A glutamate sits on a loop of the MaoC family dehydratase from Skermania sp. ID1734, next to a phenylalanine and near a largely hydrophobic helical surface. This site is the target for a nanobody. Every structure and binding effect described here is predicted by computation, and none is measured.

Target: MIGSHHRYSDYYEVGREKIREYARAVQDAHPAHHREPLVAPLTFTSSFGMLAVVEFFVAQRIKVDFERILHTEQRFVYHRPLQVGDRLYCDVYFDAYREVGPSATIVVRAEITDVAGEPVQTITASLVKATGSR

Starting nanobody: DVQLVESGGGVVQPGGSLRLSCVASGYTSSPFYMGWYRQAPGKEREKVAHIYLKKYIEYADSAKGRFTISRDESKNTVYLQMNSLRPEDTAAYYCRAAWFPDFLFYWGQGTLVTVSS

Co-folded model of the target and the binder:
């Protein structure tokens, strides 16, 4: 389990409508995210990263109840800015699992790259679930 | 604004079939999760079936072999085909779906299924 890896089955294209949709959802009214040329908010890729994490767990048949999971922390390492039209790929790694009492912490890492394989972002997410959760 | 609208409920005799539909709206992307739940009178709501990412499907034991969950991507719609219905399948049936970016799980209003002779 720890050290497991999954390449997300599809790519994600950074689109104008998705940038605007994300900015509204996180209530970011900064003009750069709503006017041309559009610039994605710094946390924009978290949606794509978490989609890849969901696929990792369900494809590996790791039983995690996403309806009851707590997403406690997300850390970003930015290698370059996103641009409209970027095609992004994601590799997910299972970095850690730790039980503390009735809870378990899961640490996953999403490595986001472009079509050339160059790093774009690294997202590390901490998820907390109840021990024995289905 | 996210909306989940169920349809297809009704009254059917034991052994009959019904097909439930749930149309999801609010985002341009497809939901990463769709599930069907039910609540019989006096009981807690329970999961019947779910699908992750268009292909990772699970069923409750009570539904296996009789119910089929499926999706139509072009209409952003999920279905529950219910065959060989029994009186104990009588319940309000609820759709649940989740999207990015907010990672929130939403409920529909429900559709009533009654199986009686």

Numbering runs sequentially along each chain, without an antibody scheme. The glutamate is target E67, initially met by nanobody Y33, Y37, K47 and R96. All mutations are in the nanobody, and each trial builds on the current lead, at first the starting design.

What does Y56N, in CDR2, do?

Result: The ranking is about the same, so the current lead stays. The tyrosine lies against target E55, V58 and A59, whereas the smaller asparagine reaches only V58. Nanobody L53 also loses target L51 and E55, while F100 gains target V54 and P101 gains target S46. These gains may offset the losses.

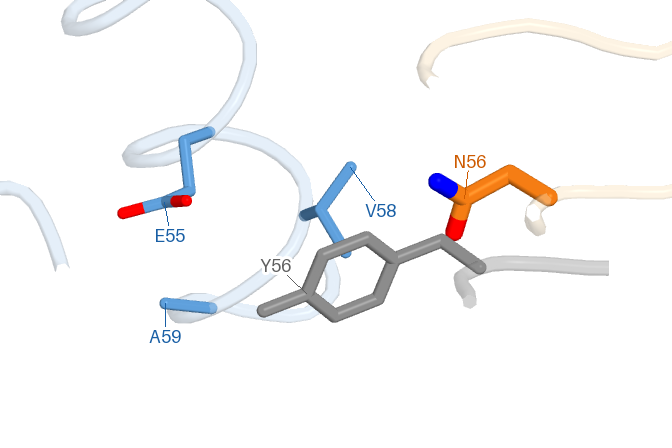
Y56N beside target E55, V58 and A59, with the old side chain gray, the new one orange and target residues blue. In every panel, a dashed line is a polar contact in that particular model; the text goes by what most predictions agree on, which may be fewer bonds.

How does Y33N, in CDR1, fare?

Result: It ranks lower. The tyrosine donates a hydrogen bond to target E67, and with asparagine the nanobody has no reliable predicted placement. Asparagine can also donate hydrogen bonds, but it may be too short to replace the ring here.

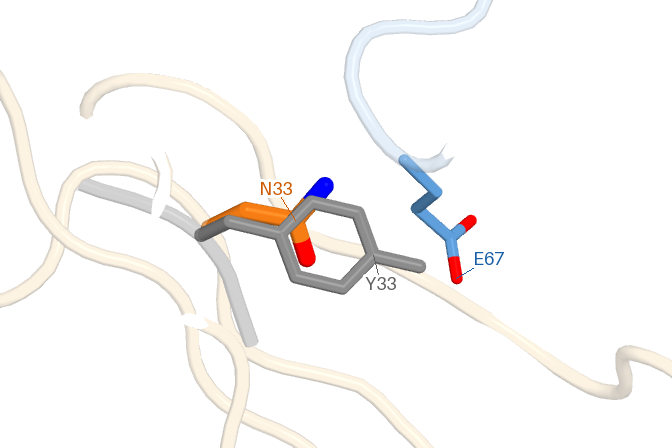
Y33N near target E67, with the variant laid onto the earlier design's pose.

What happens with T28Y/Y33T/Y52D, spanning CDR1 and CDR2?

Result: The combination ranks lower. In the current lead, T28 hydrogen-bonds to target K18, Y33 to target E67, and Y52 covers target V54, V58 and F66. The variant's position is too uncertain to assign contacts. Aspartate seems a poor match for that hydrophobic patch, but no single mutation can be blamed.

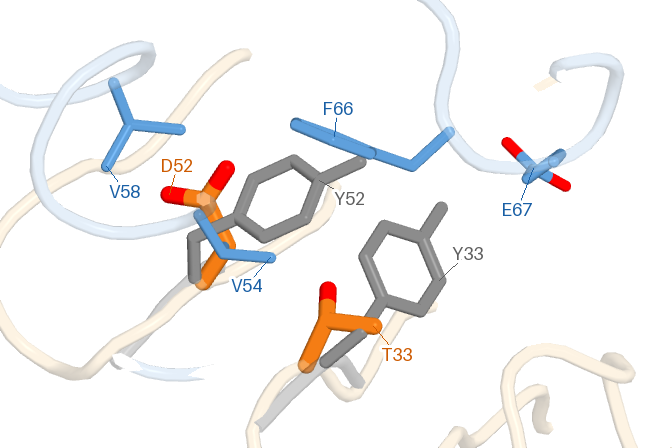
Y52D and Y33T near target V54, V58, F66 and E67, with the variant laid onto the earlier design's pose.

Where does L53R, in CDR2, leave the design?

Result: Far lower in the ranking. Leucine rests against target L51 and E55, and the arginine variant finds no dependable pose. Although arginine could in principle pair with E55, its charged tip may sit badly beside the helix's nonpolar residues.

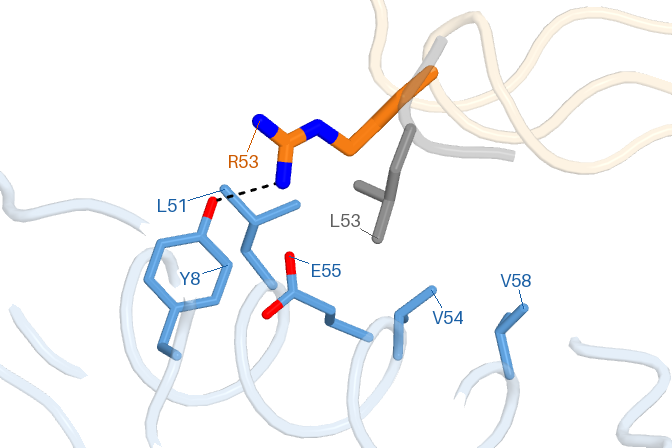
L53R with target Y8, L51, V54, E55 and V58.

What comes of I57P, also in CDR2?

Result: It ranks higher and becomes the current lead. Neither isoleucine nor proline touches the target consistently. Elsewhere, nanobody T28 gains a hydrogen bond to target E21, F100 reaches target V54 and P101 reaches target A25, while L53 loses target L51. Proline restricts the backbone, so it may help indirectly by shaping CDR2.

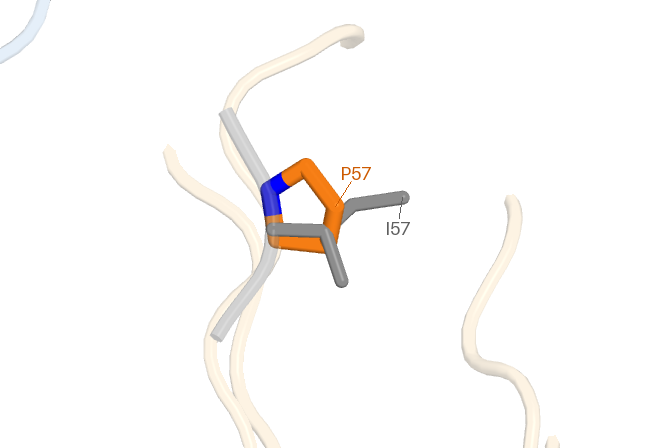
I57P, with no target residue close enough to be drawn.

With P57 in place, how does T28H/Y52V/R96K, touching every CDR, compare?

Result: This variant ranks lower. Histidine only grazes target K18 and E21, to which threonine hydrogen-bonds. Valine keeps target V58 and F66 but misses V54, and lysine preserves arginine's salt bridge to target E67. Nanobody F32, Y56 and F103 also lose contact with target V54, A59 and F66, respectively. The thinner interface probably explains the drop, though the mutations cannot be judged separately.

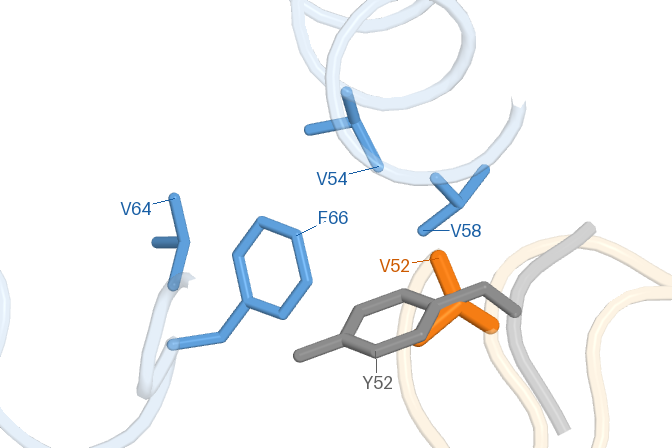
Y52V with target V54, V58, V64 and F66.

What is the effect of Y56I, in CDR2?

Result: The design ranks far lower. In the current lead, tyrosine contacts target V58 and A59; with isoleunine's branched side chain in its place, the pose is unresolved. Since asparagine was tolerated before P57 arrived, losing the ring is an incomplete explanation. Branching near the backbone may strain this loop, but the contacts do not settle it.

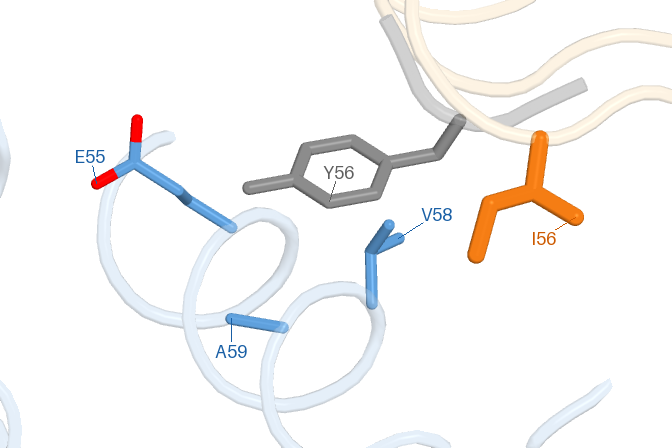
Y56I beside target E55, V58 and A59.

How does Y33N/Y56R/F105Y, with a mutation in each CDR, turn out?

Result: It ranks far lower, with no trustworthy placement. The original residues supply Y33's hydrogen bond to target E67, Y56's contact with target V58 and A59, and F105's contact with target F66 and E67. Y33N already lowered the starting design's rank, but its share here is unknown.

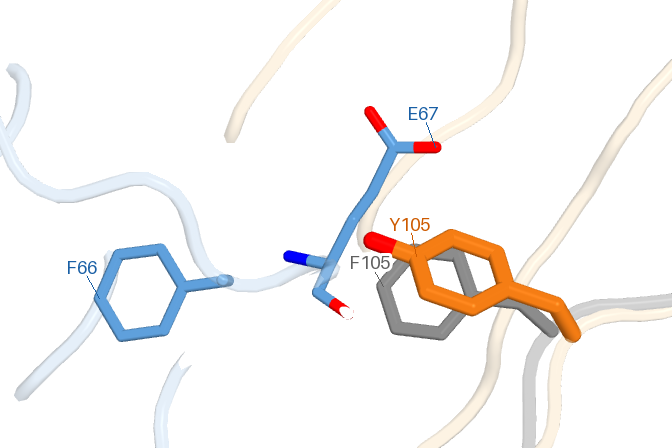
F105Y near target F66 and E67, with the variant laid onto the earlier design's pose.

What does F105L, in CDR3, do alone?

Result: The design falls far lower. Phenylalanine lies against target F66 and E67, and the leucine variant cannot be placed with confidence. Leucine is still hydrophobic, which suggests that the ring's size or flat shape matters.

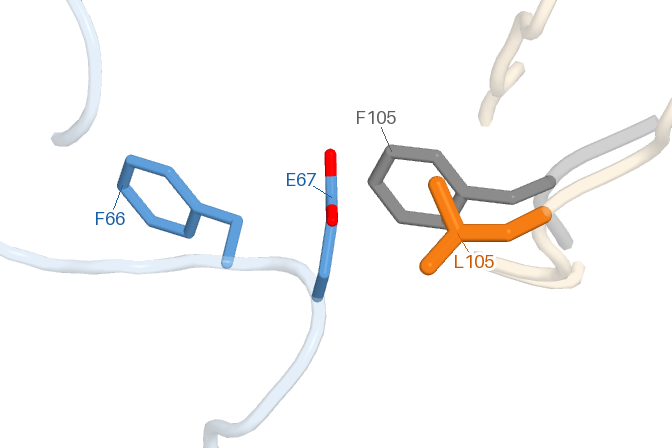
F105L beside target F66 and E67.

And F105H, at the same position?

Result: This too ranks far lower, again without a dependable pose. Histidine keeps a flat ring, but one smaller and more polar, which probably makes a poorer partner for target F66.

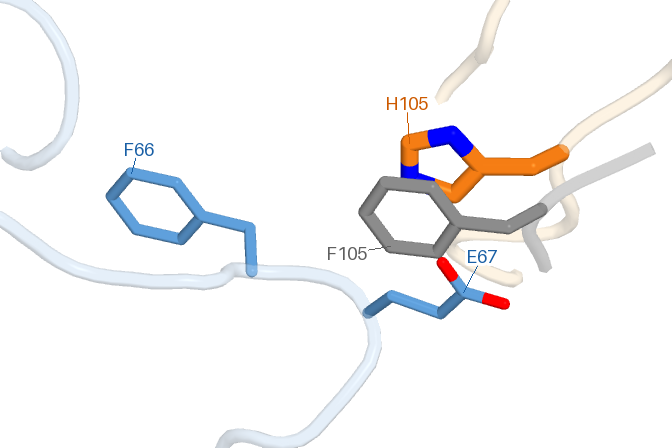
F105H beside target F66 and E67.

What follows from F32L/Y33F/L53F, in CDR1 and CDR2?

Result: A lower rank. Residue 32 trades target V54 for L51, and residue 53 spreads from target E55 to L51, V54 and V58 as well. Lacking a hydroxyl, F33 loses the hydrogen bond to target E67 and hardly meets it. Nanobody T28 also loses its bond to target K18, and P101 leaves target Y22 and A25. The added helix coverage apparently fails to compensate.

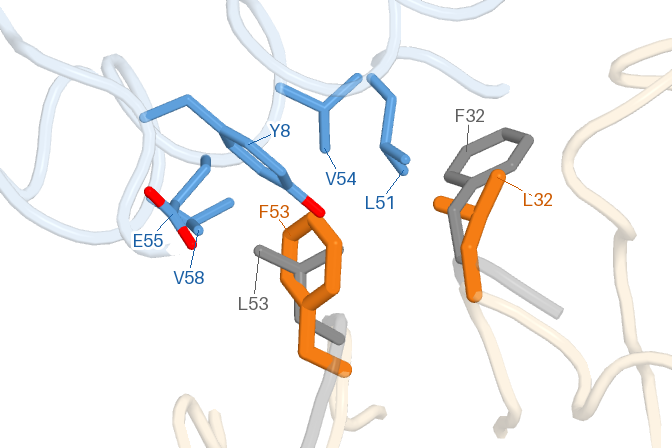
L53F and F32L with target Y8, L51, V54, E55 and V58.

How does the design respond to F103W, in CDR3?

Result: It ranks higher, and W103 joins P57 in the current lead. Phenylalanine touches target F66 and I69. Tryptophan keeps those, extends to target M50, H71 and L127, and hydrogen-bonds to the backbone of F66. Its larger ring system, carrying an NH donor, appears to fill this mostly nonpolar region better. The gain comes despite nanobody T28 losing hydrogen bonds to target K18 and E21, and P101 losing target A25.

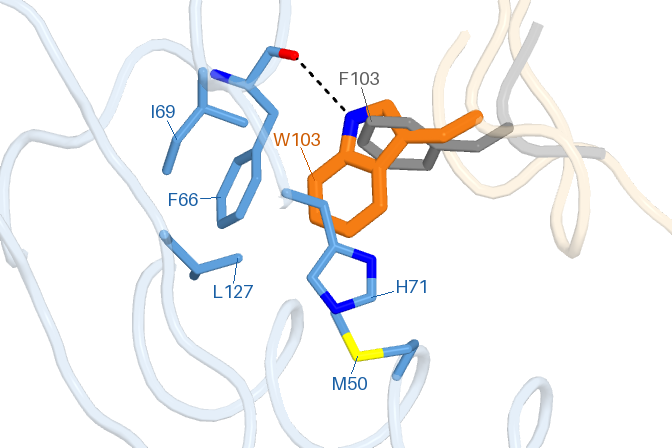
F103W with target M50, F66, I69, H71 and L127.

What about S29F/A98G/F100V, in CDR1 and CDR3?

Result: The set ranks higher, and all of it is carried forward. Serine has no stable target contact, whereas F29 nestles among target Y12, K18, Y22, F44 and S47, an aromatic-rich patch suited to a ring. Residue 98 makes no lasting contact as alanine or glycine. V100 retains target M50 and L51, gives up V54 and forms a backbone hydrogen bond to S47.

The pose shifts: nanobody T28 settles against target K18 and Y22, its backbone bonding to K18, while Y33 and K47 let go of target E67. Those links to E67 are thus dispensable in this arrangement. F29 is a plausible contributor, but no variant isolates it.

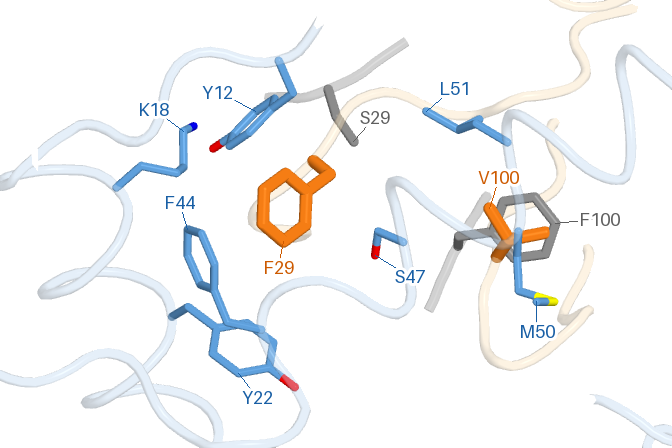
F100V and S29F with target Y12, K18, Y22, F44, S47, M50 and L51.

In this shifted pose, how does F105L in CDR3 fare?

Result: It ranks lower. Leucine keeps target E67 but loses F66, even as nanobody L53 gains target V54 and V100 gains contact with target S47. This supports the inference that the phenylalanine ring is needed to reach F66.

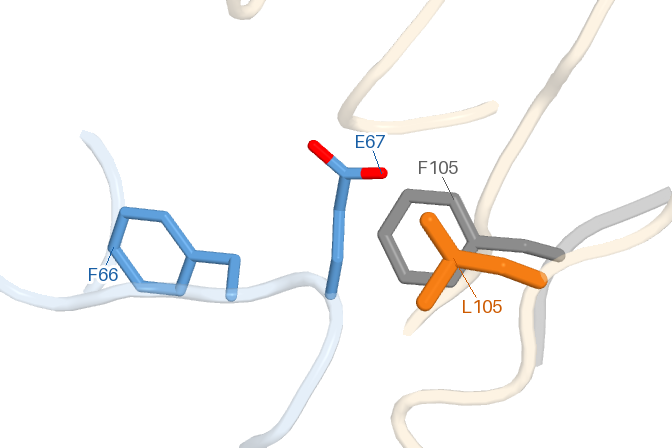
F105L on the current lead, beside target F66 and E67.

And what does F105Y do on the same current lead?

Result: Tyrosine ranks lower than phenylalanine. It retains target F66 and E67 and adds a hydrogen bond to the F66 backbone, so the contacts do not explain the decline. Burying the hydroxyl may cost more than that bond returns.

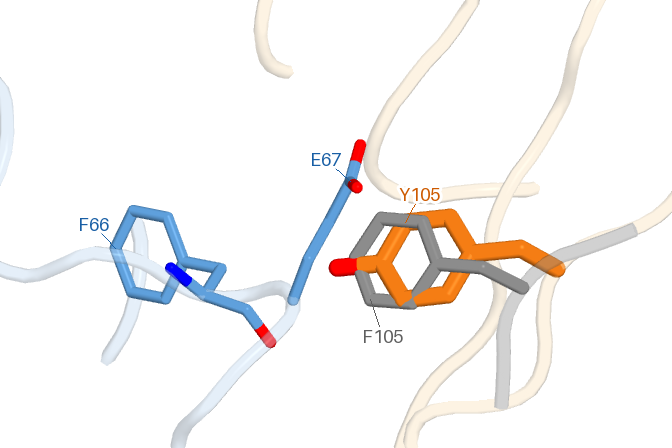
F105Y beside target F66 and E67.

The best design overall is I57P/F103W/S29F/A98G/F100V. It ranks far higher than the start, and its predicted interface is moderately confident.

Final nanobody: DVQLVESGGGVVQPGGSLRLSCVASGYTFSPFYMGWYRQAPGKEREKVAHIYLKKYPEYADSAKGRFTISRDESKNTVYLQMNSLRPEDTAAYYCRAGWVPDWLFYWGQGTLVTVSS

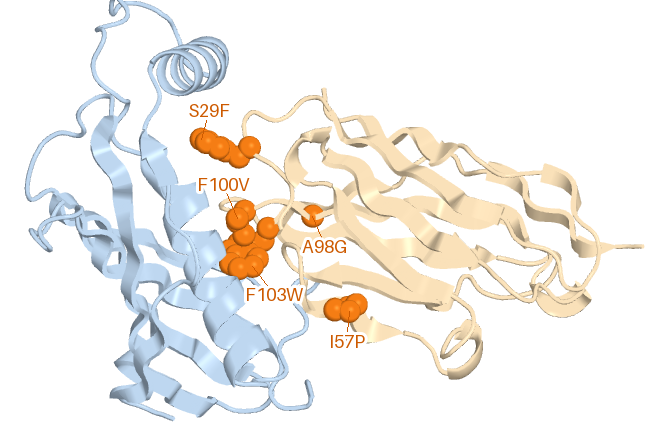
The final complex, with the target pale blue, the nanobody pale orange and side chains that differ from the start shown as orange spheres.

The predictions favor aromatic side chains around target F66: tryptophan at nanobody position 103, reaching toward target I69, H71 and L127, and phenylalanine at 105. Nanobody F32, Y52, L53 and Y56 cover the helix from target V54 to A59, with proline preferred at 57 despite making no steady contact. Target E67 retains a salt bridge from nanobody R96 and a hydrogen bond from framework Y37. The favored combination also puts F29 among the target's aromatics, T28 beside target K18, and V100 against target M50 and L51.

The predictions disfavor leucine, histidine or tyrosine at nanobody position 105, arginine at 53 and isoleucine at 56, as well as asparagine at 33 in the starting pose. An extra hydrogen bond or broader local contact does not by itself ensure better predicted binding.